# CDR mutations in a nanobody against the UPF0342 protein HPY66_3350

The target was the UPF0342 protein HPY66_3350 from Bacillota. Structures and outcomes alike were computed, not measured, so each binding effect below is a prediction drawn from a modelled complex, and whether any of these designs binds is unknown. Residues are numbered sequentially along each chain, not by an antibody scheme.

Target sequence: MNPYDIAHQLARTLKDSPEYKEYRELKKVVDADEEKKKIVEDFRKKQYELQTMKAMGQDIGEGEMEKLHYLYNLASMDENIKSLIRAEQRLGQLLTDIYKIIGDALKPEEQI

Starting nanobody: EVQLVESGGGLVQAGGSLRLSCVASGITLSSNATAWYRQPPGNERDWVATIFFFLTFYADSVKGRFTVSRDNAKNTLYLQMNSLEPEDTATYYCWDGDNQIWGQGTLVTVSS

The predicted pose of the binder on its target:
Amino acid sequence: MNPYDIAHQLARTLKDSPEYKEYRELKKVVDADEEKKKIVEDFRKKQYELQTMKAMGQDIGEGEMEKLHYLYNLASMDENIKSLIRAEQRLGQLLTDIYKIIGDALKPEEQI
Amino acid sequence: EVQLVESGGGLVQAGGSLRLSCVASGITLSSNATAWYRQPPGNERDWVATIFFFLTFYADSVKGRFTVSRDNAKNTLYLQMNSLEPEDTATYYCWDGDNQIWGQGTLVTVSS
């Protein structure tokens, strides 16, 4: 069985995982409410903008960070949005663990 | 009782260093969004530094001099302040974004 066949099996397994299912259900609930959907979109857009500015070495003004804090506070006031954010973190951790398994297996020698 | 308690403030001469601590009790300190703010005498509260998920952000006025960090085992947020200047004189506050709470503040006075 070649690596591409196994990668497709892994992708199917990930889509059936509790982490992905929880994320999908919470995203469906949040996206069904246009006000909540907009809150999440505004928050994610600002988060991405600041991450990009930091990666490019740009200065991040006090107003930009306070806007991010405001949007995060707004998102955190809704239990479904809060749960969605946490579900995304859990799914991200699952993917990180998988990448670590692959990376450890490909280490040339020294087992740590 | 749920609270954040800052400590480590005091009187220090310009060029000196201080490390502020913010210990959370009654709650687990947020892993997603924690920050330091400061309020100079007679002025508005200003943003200082943030840990947001995996990233750290700093106000331009403290970049390179201050370092924000956290110790999850001790449920504590830190602010290491180096090369202190009189303009850093303020009451420093800890903020937890998940729980929407502030600490009571710790006074830092930097003398010439």

## The CDR2 aromatics and their CDR1 and CDR3 neighbours

The first candidate changed the starting design, the initial reference, at one position in each CDR: A35Q in CDR1, F52L in CDR2 and W95L in CDR3. It ranked lower. In the reference, F52 packed against target residues F43, Q47, L68 and Y72, W95 lay against target H69, and A35 only grazed that histidine. The new model was too uncertain to show replacement contacts. Losing two aromatic rings may have weakened the packing, but the three mutations were not separated. The reference was kept.

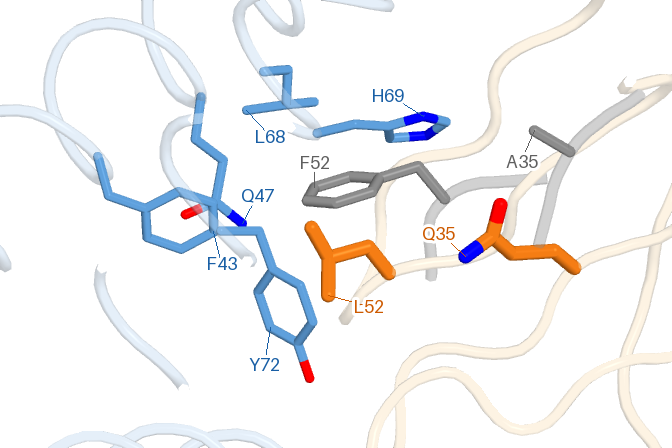
Close-up of F52L and A35Q with target residues F43, Q47, L68, H69 and Y72; the old side chains are gray, the new ones orange and the target's residues blue. In every panel, a dashed line is a polar contact in that particular model; only those that persist from model to model count as bonds in the text.

The second candidate combined N32S in CDR1, L55I in CDR2 and G97N in CDR3. Its computed binding went down, and the starting design remained the reference. There, N32 hydrogen-bonded to target Y72 and Q89, L55 packed on target Q51 and K54, and G97 made slight contact with target Y72, N73 and S76. The shorter serine may have reached the first pair less well. With no dependable model of the mutant, that remains a guess, and L55I, which swaps one nonpolar side chain for another of equal size, offers no obvious reason.

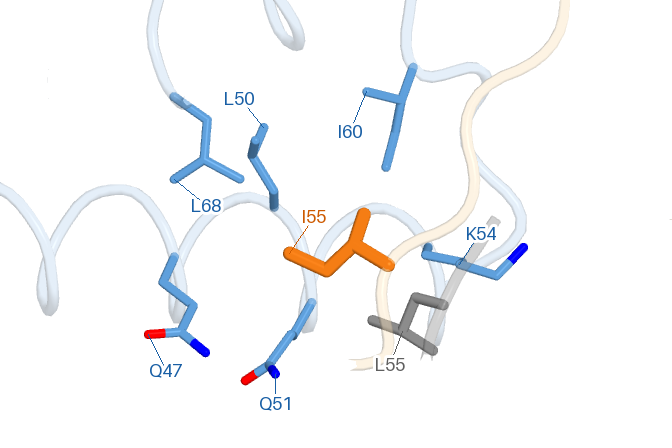
Close-up of L55I with target residues Q47, L50, Q51, K54, I60 and L68.

The third candidate carried F52V and F57L in CDR2 with D98E in CDR3. It was expected to reduce affinity, so the reference stood. Besides the F52 contacts already described, F57 packed on target L50, K54, I60 and M65, while D98 hydrogen-bonded to target Y72. Both CDR2 mutations removed an aromatic ring from a largely nonpolar surface, a plausible cause of the loss. D98E kept its negative charge, and its own effect could not be read from this combination or from its poorly defined pose.

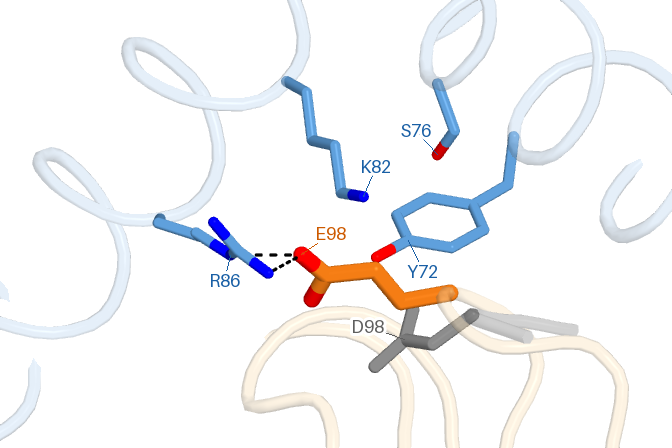
Close-up of D98E with target residues Y72, S76, K82 and R86.

## G97 and the K54 side of CDR2

A single mutation, G97A in CDR3, made up the next candidate. Predicted affinity decreased, and the starting design was retained. G97 had touched target Y72, N73 and S76 only lightly, and alanine adds just a methyl group. The model did not place the mutant reliably, so the contacts do not explain the result.

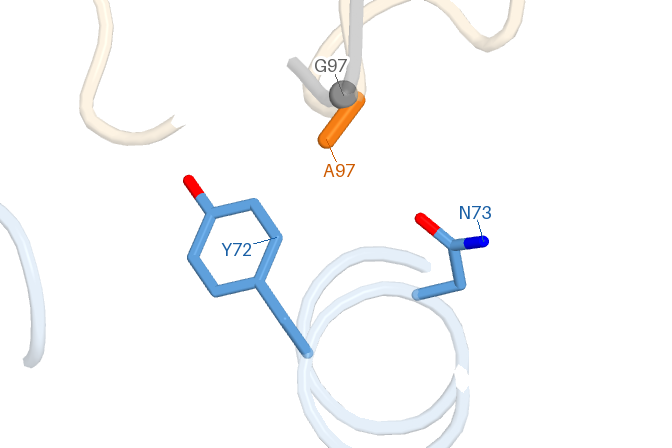
Close-up of G97A with target residues Y72 and N73.

Three neighbouring CDR2 positions were then changed together: T56Y, F57M and Y58T. The candidate ranked lower than the reference, which did not change. T56 had made a hydrogen bond to target K54 through its backbone, F57 had packed on target L50, K54, I60 and M65, and Y58 had only brushed target I60. Methionine is nonpolar but not aromatic, so the loss of the F57 ring may have mattered. No trustworthy pose was available to test this, and the other two mutations could have contributed.

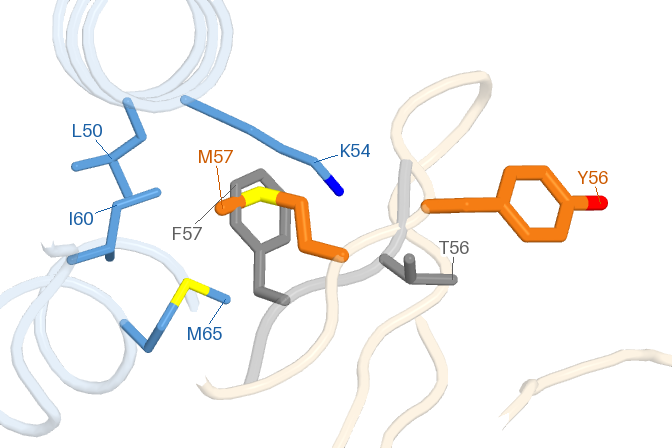
Close-up of F57M and T56Y with target residues L50, K54, I60 and M65.

The next candidate paired T34I in CDR1 with G97P in CDR3. Computed binding went down once more, leaving the starting design as the reference. T34 had no lasting contact with the target, and G97 had only its light ones with target Y72, N73 and S76. Since the mutant pose was also unclear, the contacts give no reason for the drop.

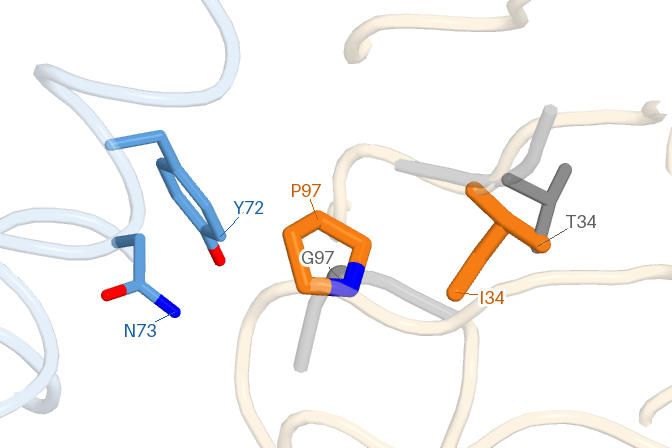
Close-up of G97P and T34I with target residues Y72 and N73.

## The basic patch at K82 and R86

This candidate joined S31D in CDR1, L55N in CDR2 and D98E in CDR3. It ranked far higher and became the new reference. S31 had made no steady contact, whereas D31 packed on target R86 and hydrogen-bonded to it through its backbone. D98 had bonded to target Y72; E98 instead formed salt bridges with target K82 and R86. N55 kept only faint contact with target Q51 and K54. The gain probably owes something to acidic side chains meeting a basic patch. However, D98E had also been part of a losing combination, and none of the three mutations was tested alone here.

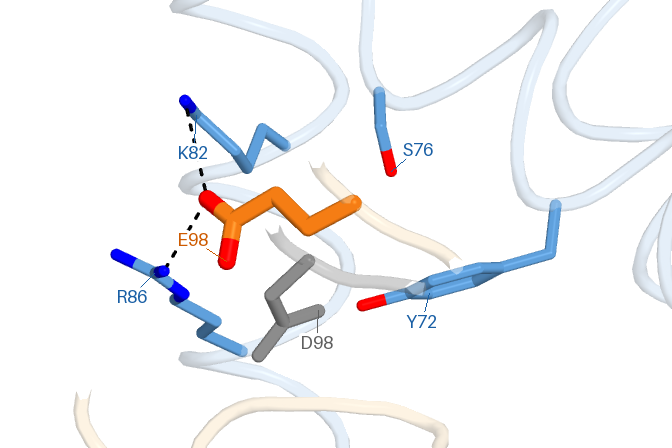
Close-up of D98E with target residues Y72, S76, K82 and R86.

## F52, G97 and the surface around Y72

F52W in CDR2 was tested by itself on the new reference. Predicted affinity decreased sharply, and the mutation was not carried forward. F52 had packed on target F43, Q47, L68 and Y72, and no reliable pose was found for the tryptophan. Aromaticity was preserved, so the larger ring system may simply have been too big for the space phenylalanine filled.

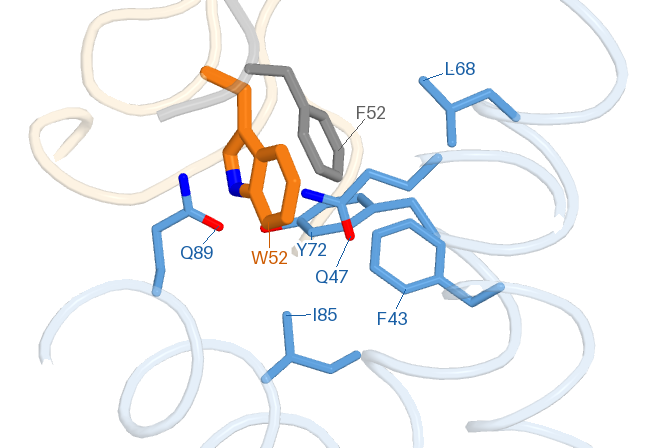
Close-up of F52W with target residues F43, Q47, L68, Y72, I85 and Q89.

T56V in CDR2 and G97H in CDR3 came next, as a pair. The candidate was expected to reduce affinity greatly, and the reference was unchanged. V56 kept the backbone hydrogen bond to target K54. H97, however, packed on target H69 and Y72 in place of G97's backbone hydrogen bond to target N73. Elsewhere, Y37 lost its contacts with target H69, and N32 exchanged a hydrogen bond to target Y72 for one to target R86. The bulk of histidine may have disturbed these neighbours, although T56V was never separated from it.

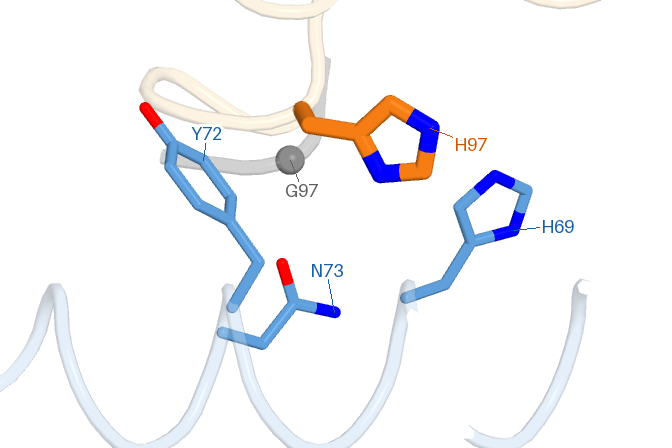
Close-up of G97H with target residues H69, Y72 and N73.

The following candidate had one mutation, A33M in CDR1. Computed binding went up by a large margin, and M33 entered the reference. A33 had packed on target Y72 and hydrogen-bonded to it through its backbone. M33 kept both contacts and extended its packing to target F43 and L68. F52 also gained packing on target I85 and Q89, and N55 gained a hydrogen bond to target Q51. The likely reason is that a longer nonpolar side chain covers more of this nonpolar surface. Because the mutation stood alone, the predicted gain can be assigned to it.

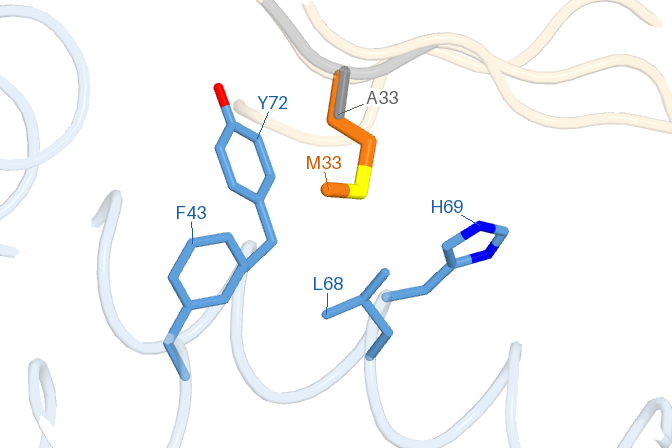
Close-up of A33M with target residues F43, L68, H69 and Y72.

## CDR2 from F54 to F57

F54L in CDR2 was also tested singly. It left predicted affinity essentially unchanged, and the reference kept its phenylalanine. F54 had packed on target Q93; L54 did the same and added target T96. With one polar neighbour before and two after, this position seems to ask for little beyond a nonpolar side chain, and an aromatic ring gave no clear advantage.

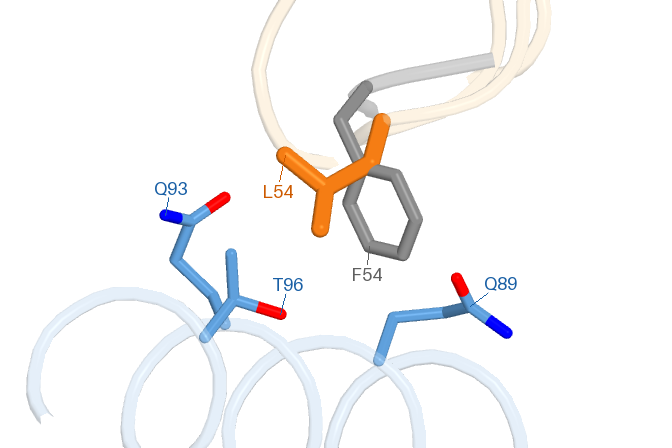
Close-up of F54L with target residues Q89, Q93 and T96.

Next, F57W in CDR2 was combined with G97A in CDR3. This candidate ranked higher, and both mutations joined the reference. W57 retained the packing on target L50, K54, I60 and M65, gave up target Q51, and gained target Q47 and L68. A97 kept the backbone hydrogen bond to target N73. N32 turned from target Y72 to R86, and M33 lost its backbone hydrogen bond to Y72. The broader aromatic surface of tryptophan may have outweighed those losses. The share due to G97A is unknown: alone, in the starting design, it had ranked lower.

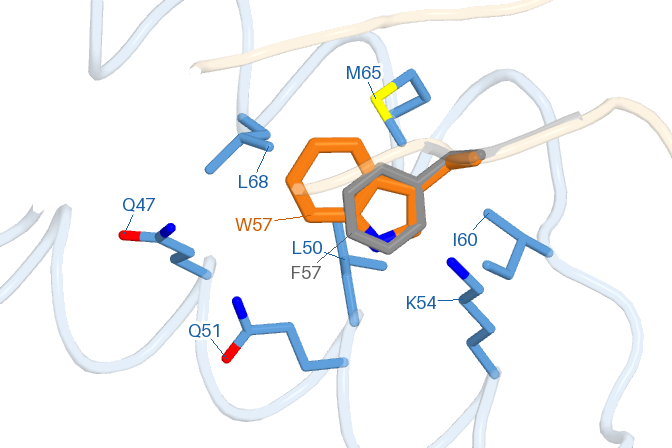
Close-up of F57W with target residues Q47, L50, Q51, K54, I60, M65 and L68.

## T50, F52 and the CDR2 edge

T50R in CDR2 was the only mutation in the next candidate. Predicted affinity decreased strongly, and T50 was kept. This threonine had packed on target M65 and hydrogen-bonded to target H69. Arginine is much larger and positively charged, so it probably could not occupy the same space, though the model gave no clear view of where it went.

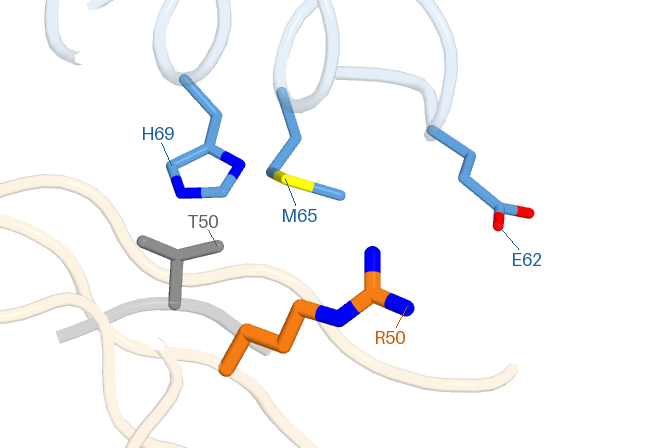
Close-up of T50R with target residues E62, M65 and H69.

F52K and Y58W, both in CDR2, were then introduced together. The candidate ranked lower, and the reference was retained. K52 still packed on target F43 and Y72 but lost the contacts F52 had made with target I85 and Q89. W58 gained packing on target K54, and A97 on target Y72, while F53 exchanged target R86 for Q93. A charged lysine is a poor substitute for an aromatic ring beside F43 and I85, which may be why the added contacts did not compensate.

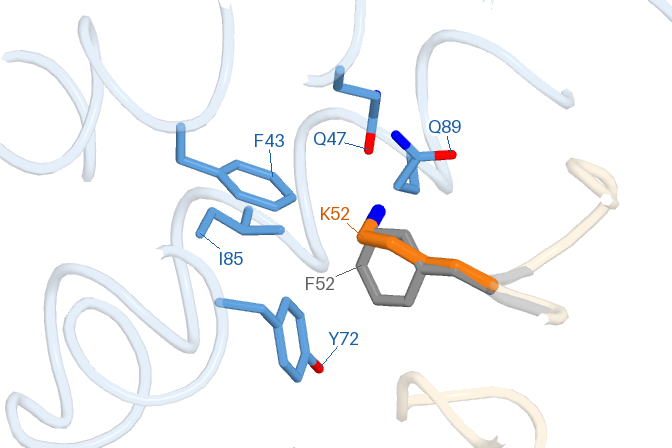
Close-up of F52K with target residues F43, Q47, Y72, I85 and Q89.

Three CDR2 mutations followed in one candidate: T50L, T56F and Y58F. It was expected to reduce affinity severely, and none was adopted. T50 had bonded to target H69 and packed on target M65, T56 had hydrogen-bonded to target K54 through both backbone and side chain, and Y58 had barely met target I60. Leucine and phenylalanine cannot replace the threonine hydroxyls, a likely handicap. The pose was unresolved, so the damage cannot be divided among the three.

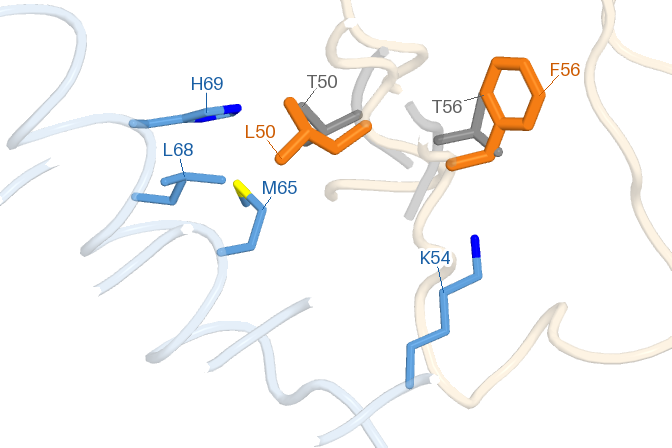
Close-up of T50L and T56F with target residues K54, M65, L68 and H69.

## N32 and T56

A further candidate placed tryptophan at two positions, N32W in CDR1 and T56W in CDR2. Computed binding went down, and the reference was not replaced. W32 packed on target R86 but lost the hydrogen bond N32 had made to it. W56 kept the backbone hydrogen bond to target K54 but not the side-chain one. W57 moved from target K54 to Q51, and A97 gained packing on target Y72. Two polar side chains had been exchanged for bulky, mostly nonpolar ones, which may have cost more than the new packing returned.

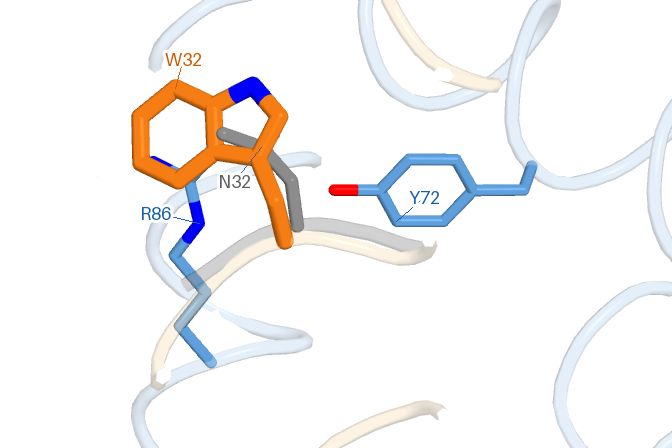
Close-up of N32W with target residues Y72 and R86.

## The resulting interface

The best design overall was the reference carrying S31D, A33M, L55N, F57W, G97A and D98E. It ranked far higher than the starting nanobody, and its interface was modelled with confidence.

Final nanobody: EVQLVESGGGLVQAGGSLRLSCVASGITLSDNMTAWYRQPPGNERDWVATIFFFNTWYADSVKGRFTVSRDNAKNTLYLQMNSLEPEDTATYYCWDAENQIWGQGTLVTVSS

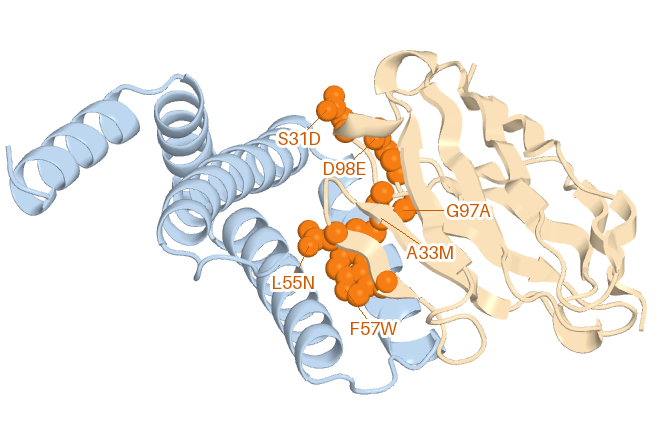
The whole final complex, with the target pale blue, the binder pale orange and the side chains that differ from the start shown as orange spheres.

## What this target wants from a binder

The predictions favor a nonpolar centre bordered by acidic side chains. At position 52, phenylalanine is the side chain to keep: tryptophan alone was strongly unfavorable, and leucine, valine and lysine each appeared only in losing combinations. Position 33 favors methionine, which reaches target F43, L68 and Y72. Position 57 appears to suit a large aromatic, since tryptophan came with a gain and leucine and methionine with losses, though always alongside other mutations.

Toward target K82, R86 and R90, acidic residues at 31 and 98 are favored by charge. In the final model D31 also formed a salt bridge with R90. The evidence for D98E is mixed, as it appeared in one losing and one winning combination.

Small, polar threonine is best kept at 50, where arginine alone was very unfavorable, and probably at 56, where every replacement tried came in a losing combination. Asparagine at 32 likewise remains the safer choice. Position 97 is best kept small: asparagine, proline and histidine all accompanied losses, while alanine lost alone in the starting design but was part of a later gain. Position 54 tolerates either phenylalanine or leucine.

The predictions therefore advise against oversized or charged side chains at 50 and 52, and against giving up polar contacts at 32 and 56 for bulk.